The target was a DUF3117 domain-containing protein from Streptomyces.

Target sequence: MTANPSQGVRIVRDGSLETTNAGRFALPLSVTQNGTELGVGRLILTFDTAAELHAELGRMLAESIPPTTPDERSET

Starting binder sequence: SNDKELMSLELRLRVEFGGKPYIFLIRITAFRKESGEKYYLIRVTLIDKDTGKIIKVVKKKLDNNSSDIKIRDAMKVSVKVENNSVFIKMEILN

Co-folded model of the target and the binder:
Amino acid sequence: MTANPSQGVRIVRDGSLETTNAGRFALPLSVTQNGTELGVGRLILTFDTAAELHAELGRMLAESIPPTTPDERSET
Amino acid sequence: SNDKELMSLELRLRVEFGGKPYIFLIRITAFRKESGEKYYLIRVTLIDKDTGKIIKVVKKKLDNNSSDIKIRDAMKVSVKVENNSVFIKMEILN
């Protein structure tokens, strides 16, 4: 963000993920400037990108289960 | 080629120049080479809102995650990608 606010826009999520043709995912967006709607947008993820993100999050969540979790009752 | 399309950002914006309405279609598409290097292509389409006629289409690769795109000496569109954010600035020239 710079000091030229009349030329900057704000982009925010405006709805839930949607599936598109060809197996992609779209996140609907609203584009505003100074509270006035200028238009709409979509952030489109390919299936592969979404799958990679999903797998990466799964690995990160699994790695973030440290030994300090509440008393685990099984030994591995 | 073996470059993978990762994602795209598509925007449709209403803009006005000299009291006349236009539609800006902006598409930024991210790709990844087999080397793991990422790059971005941008397409900007200017449409006369009253007629639906496409006035101009500009396609460009973003070098160093940024680029300036001029449309007929009348306007510049600046696109920058930093820290997972996309900044789009439109300037009327003159």

All structures and binding outcomes described here were computed predictions, not measurements.

## Round 1

L13R+R32Y was applied to the starting binder, which served as the first reference (the best design so far). L13, on binder strand 1, rested against target V31, and R32, on strand 2, grazed target E52. The binder carrying both mutations was predicted to underperform the reference and was set aside. It could not be placed reliably on the target. A charge beside nonpolar target V31 may have been unfavorable, although the two mutations were not separated.

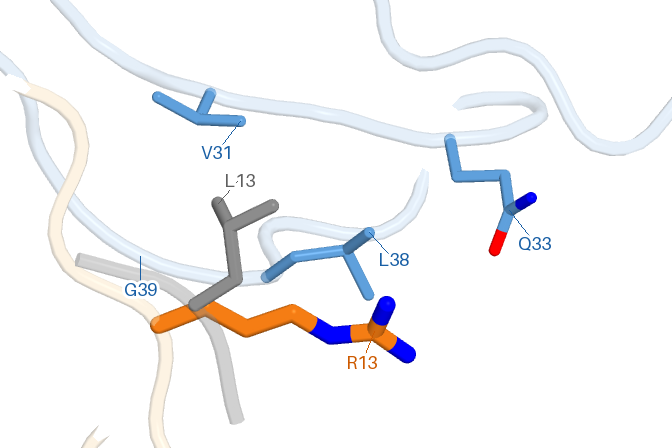
L13R with target V31, Q33, L38 and G39; in close-ups, the old side chain is gray, the new one orange and target residues blue. Each close-up shows one of several predicted models, with close polar atoms joined by dashes; the text follows the consensus of the predictions, so the two can differ.

## Round 2

In R14W+R32E+M90G, binder R14 on strand 1 had shared a backbone hydrogen bond with target L38. R32 and M90 (strand 7) had only brushed target E52 and Q7, respectively. With these mutations, predicted affinity was roughly preserved, and the reference stood. W14 kept the bond and lay against target L38 and G39, E32 had no lasting contact, and G90 bonded to the backbone of target P5 and S6. The added contacts brought no clear net benefit.

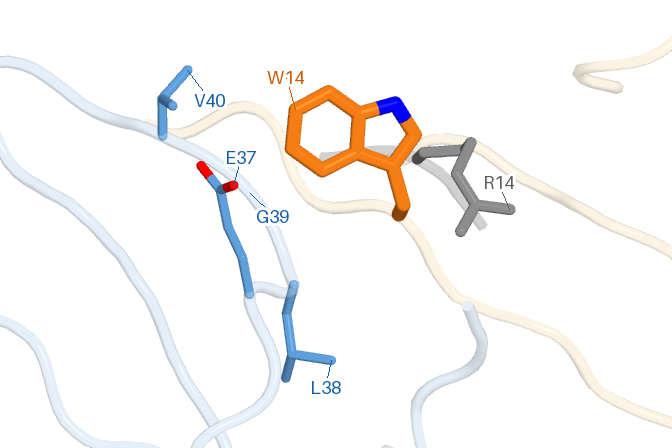
R14W with target E37, L38, G39 and V40.

## Round 3

I88V removed a methyl group from a strand 7 residue with no persistent target contact. Modelled binding moved upward, and the variant became the reference. V88 made no lasting contact either, so the contacts did not explain the gain. An altered fit within the binder was one possibility.

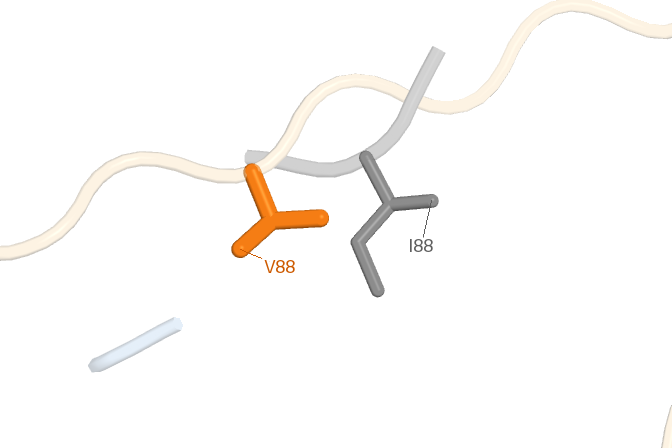
I88V, with the old binder laid onto the new pose and no target residue close enough to draw.

## Round 4

L11K+R12L+E16A altered strand 1. Binder L11 had lightly touched target V31, V40 and G41, R12 had paired with the backbone of target V40, and E16 had leaned on target T2. Once these mutations were in the sequence, predicted affinity was far lower, and they were dropped. No dependable bound arrangement emerged. Lysine at position 11 may have introduced charge into a nonpolar patch, but the other two mutations could also have contributed.

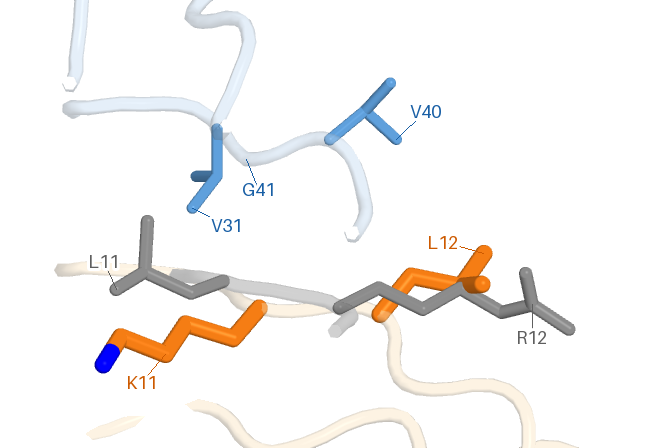
L11K and R12L with target V31, V40 and G41.

## Round 5

E5Y+E10I replaced two glutamates on strand 1. E5 had formed a salt bridge with target R24. E10 had formed both a salt bridge and a backbone hydrogen bond with target R42, and lay against target I44. The double substitution enhanced predicted affinity and was carried forward. Y5 settled against target R24 and T46, while I10 kept only the backbone bond.

The two salt bridges were thus dispensable in this combination. Tyrosine offers a broad face to an arginine side chain, and β-branched isoleucine favors an extended strand, so either mutation could have helped.

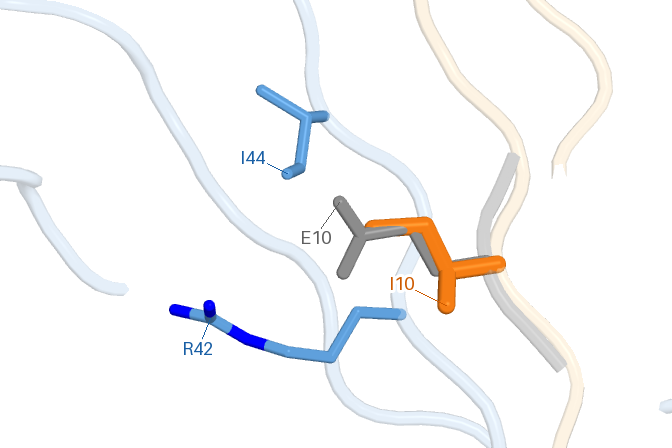
E10I with target R42 and I44.

## Round 6

K56Q+M90I changed a strand 4 lysine without stable target contact and a strand 7 methionine that skimmed target A3 and P5. Against the reference, the variant ranked about equally for predicted binding and was not kept. Q56 did not engage the target and I90 only grazed target P5, consistent with a largely unaltered interface.

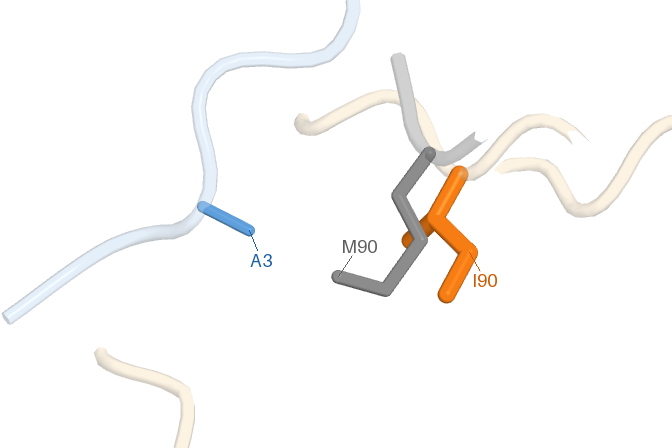
M90I with target A3.

## Round 7

In Y5M+L9R+E91D, strand 1 residue Y5 had rested on target R24 and T46, and L9 on target L43. E91, on strand 7, had brushed target P5. The resulting binder was predicted to fall far short of the reference and was discarded. Its position on the target was uncertain. Burying arginine against target L43 was a plausible cause, although loss of the tyrosine ring may also have mattered.

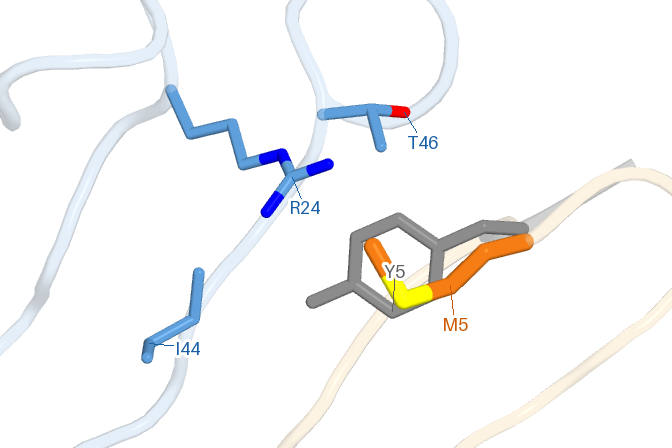
Y5M with target R24, I44 and T46, the variant laid onto the earlier design's pose.

## Round 8

V58I enlarged a strand 4 residue that had no regular contact with the target. Where this mutation was made, computed affinity held about level, and the reference was retained. I58 likewise found no target partner, which probably accounted for the tolerance.

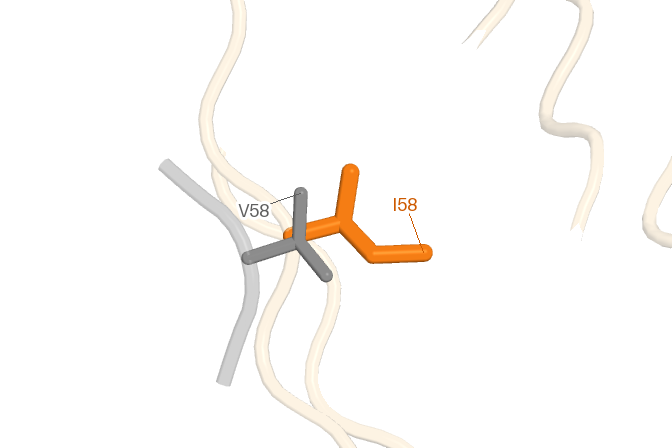
V58I, with no target residue close enough to draw.

## Round 9

L9F+R14K+I92L involved strands 1 and 7. Binder L9 had sat against target L43, and I92 had skimmed target A3 and P5. R14 had hydrogen-bonded to the backbones of target E37 and L38 and also lay against the latter. Modelled binding moved downward, and the mutations were not adopted.

F9 reached target I11, L29 and L43, K14 retained only the backbone bond to target L38, and L92 had no lasting contact. The ring may have been too bulky despite its wider reach, or the lost arginine contacts may have been costly.

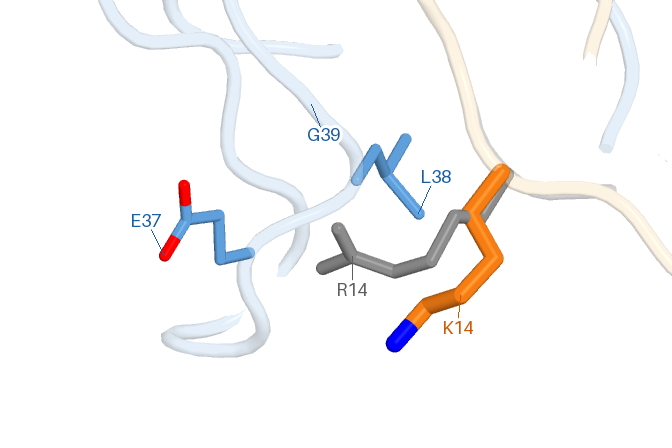
R14K with target E37, L38 and G39.

## Round 10

E91D alone shortened the strand 7 glutamate that brushed target P5. With it in the sequence, expected affinity was essentially unchanged, and the reference stood. D91 lost this marginal contact at no evident cost, suggesting that the large drop in round 7 arose mainly from Y5M, L9R or both.

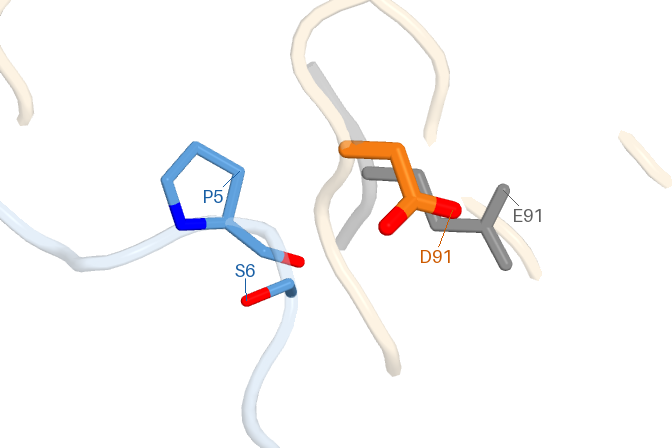
E91D with target P5 and S6.

## Round 11

L9A+E16L replaced two strand 1 residues, which had rested on target L43 and T2, respectively. The substitutions reduced predicted affinity and were set aside. A9 only grazed target R42 and L43, and L16 only grazed target M1 and T2. Alanine was probably too small to fill the space left by leucine, although its effect was not isolated.

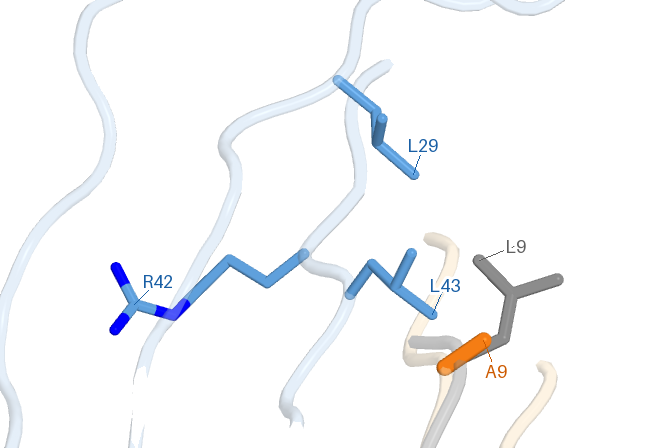
L9A with target L29, R42 and L43.

## Round 12

E16R reversed the charge of the strand 1 residue lying against target T2. The variant ranked about level with the reference for predicted binding and was not retained. R16 had no persistent contact, implying that neither the negative charge nor the contact with target T2 mattered much.

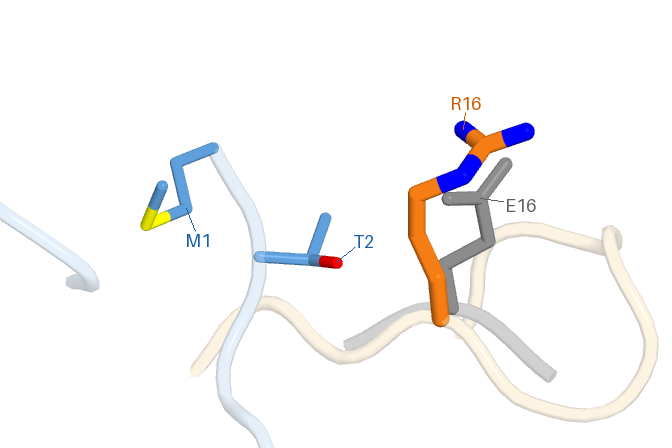
E16R with target M1 and T2.

## Round 13

K4E+L6N+I10P fell within strand 1. Binder K4 had formed a salt bridge with target D48, the L6 backbone had hydrogen-bonded to target T46 and T49, and I10 had paired with the backbone of target R42. This binder was predicted to underperform the reference by a wide margin and was dropped.

E4 lost the salt bridge, and binder M7 no longer rested on target L43. N6 kept the backbone bonds, and P10 retained one to target R42 while lying against target R42 and I44. Repulsion between binder E4 and target D48 was one likely cost. Proline, which lacks an amide hydrogen and fits β-strands poorly, was another, but no single mutation could be blamed.

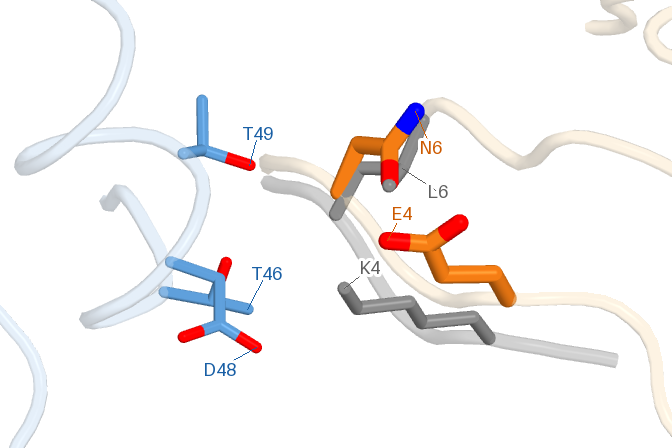
L6N and K4E with target T46, D48 and T49.

## Round 14

K56Q+A74I+M90I combined the round 6 pair with a mutation on strand 6. Neither K56 nor A74 had stable target contact, and M90 had skimmed target A3 and P5. With all three made, predicted affinity climbed, and the variant became the reference. Q56 and I74 did not engage the target, but I90 now sat against target V9.

Because the pair alone had been neutral on the same reference, A74I made the difference in this setting. The larger side chain may have adjusted the binder's internal packing so that I90 could meet a nonpolar partner.

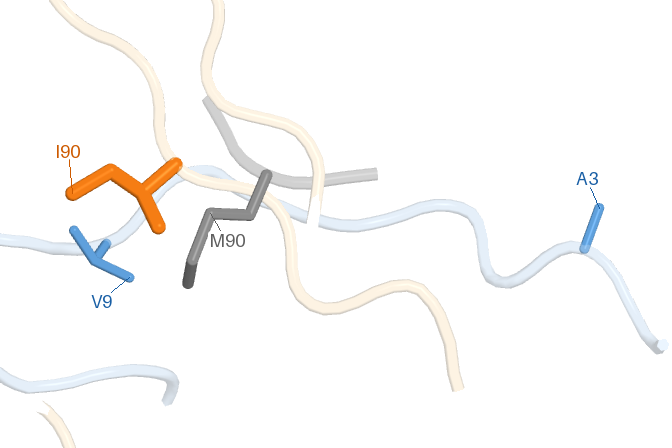
M90I with target A3 and V9.

## Round 15

I92V trimmed a strand 7 residue that now lightly touched target Q33 and L38. Modelled binding moved neither clearly up nor down, and I92 was kept. V92 brushed only target Q33, so the faint contact with target L38 apparently contributed little at this stage.

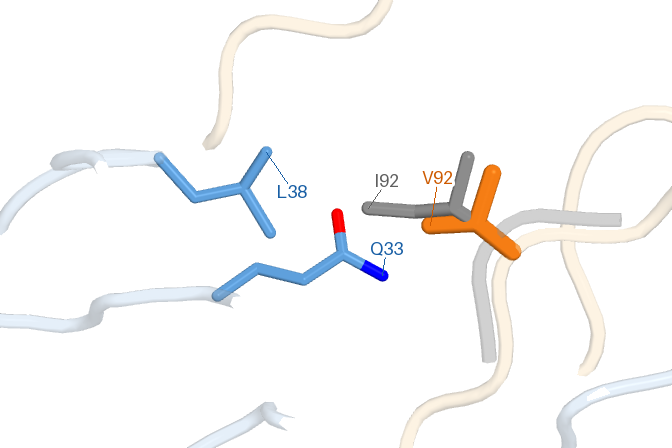
I92V with target Q33 and L38.

## Round 16

E16I+V58I+N84G altered strand 1, strand 4 and a loop, at positions that had no lasting target contact in the reference. Once the mutations were in place, predicted affinity was higher, and all three were carried forward. None of the new residues engaged the target, but binder L13 gained contact with target G39, and binder I92 closed against target Q33.

The benefit was presumably indirect, with isoleucine perhaps stabilizing a strand or glycine easing a turn. V58I had been neutral on an earlier reference, but credit here could not be assigned.

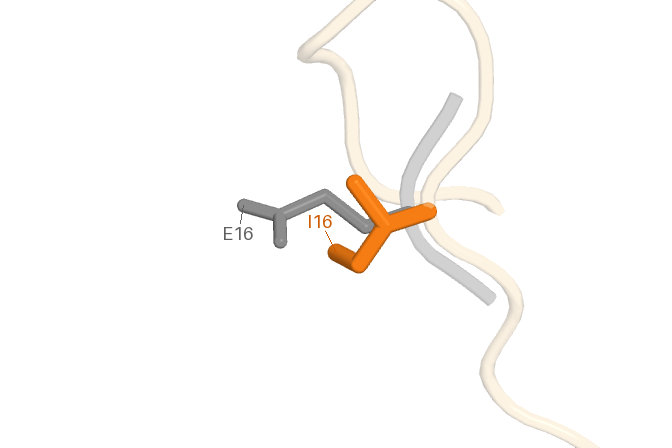
E16I, with no target residue close enough to draw.

## Round 17

L9V shortened the strand 1 leucine seated against target L43. The substitution reduced predicted affinity, and the reference was retained. V9 only skimmed target L29, R42 and L43, and binder M7 also lost its contact with target L43. This single mutation showed that position 9 mattered in its own right. Together with the variants containing alanine, phenylalanine and arginine, it suggested a preference for a nonpolar side chain of leucine's size and shape.

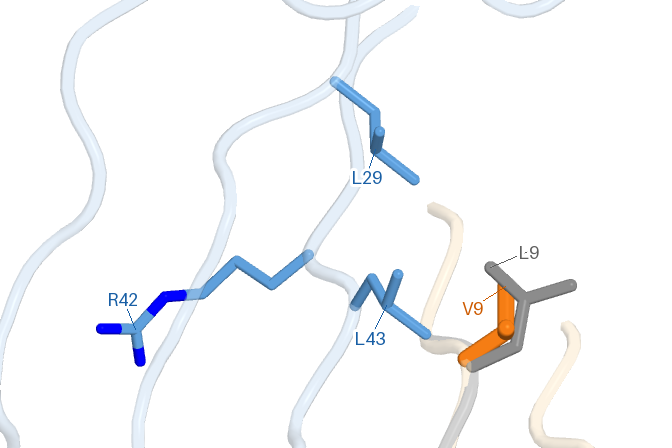
L9V with target L29, R42 and L43.

## Final design and target preferences

The best design came from round 16 and carried E5Y+E10I+E16I+K56Q+V58I+A74I+N84G+I88V+M90I. It was predicted to bind far better than the starting binder, with a confidently modelled interface.

Final binder sequence: SNDKYLMSLILRLRVIFGGKPYIFLIRITAFRKESGEKYYLIRVTLIDKDTGKIIQVIKKKLDNNSSDIKIRDIMKVSVKVENGSVFVKIEILN

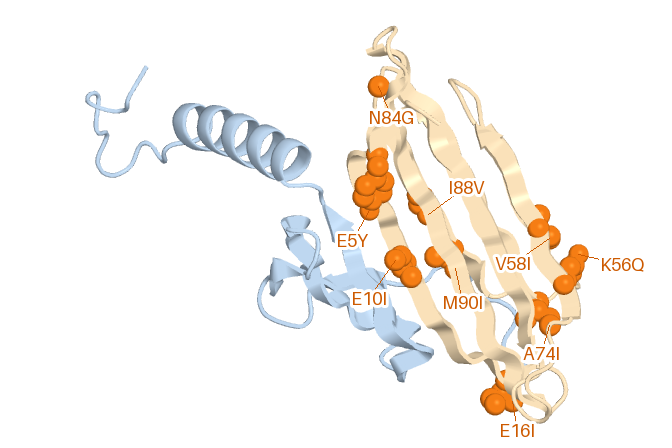
The final complex, with the target pale blue, the binder pale orange and side chains that differ from the start as orange spheres.

The predictions favored a binder that paired strand 1 with the target's strand, using the backbones of binder positions 6, 8, 10, 12 and 14 to bond with target T46, I44, R42, V40 and L38, respectively. Between these bonds, they favored nonpolar side chains: M7 against target L43 and L45, leucine at position 9 against target L43, and L13 against target V31, L38 and G39. The preferred design also had K4 opposite target D48, an aromatic Y5 on target R24 and T46, and isoleucine at position 10, although these were tested only in combinations.

Strand 7 supplied a second contact surface. Nonpolar I90 met target V9, E91 lay against target Q7, and I92 bonded to the backbone of target Q7 while touching target Q33 and L38. Away from the interface, V88 and, in combination, I74 improved predicted binding.

The predictions disfavored shrinking position 9, as well as combinations that put an aromatic ring there, a positive charge at positions 9, 11 or 13, or an acid at position 4 together with asparagine at 6 and proline at 10. Overall, they favored a regular pairing strand with closely fitted nonpolar side chains over simply adding contacts.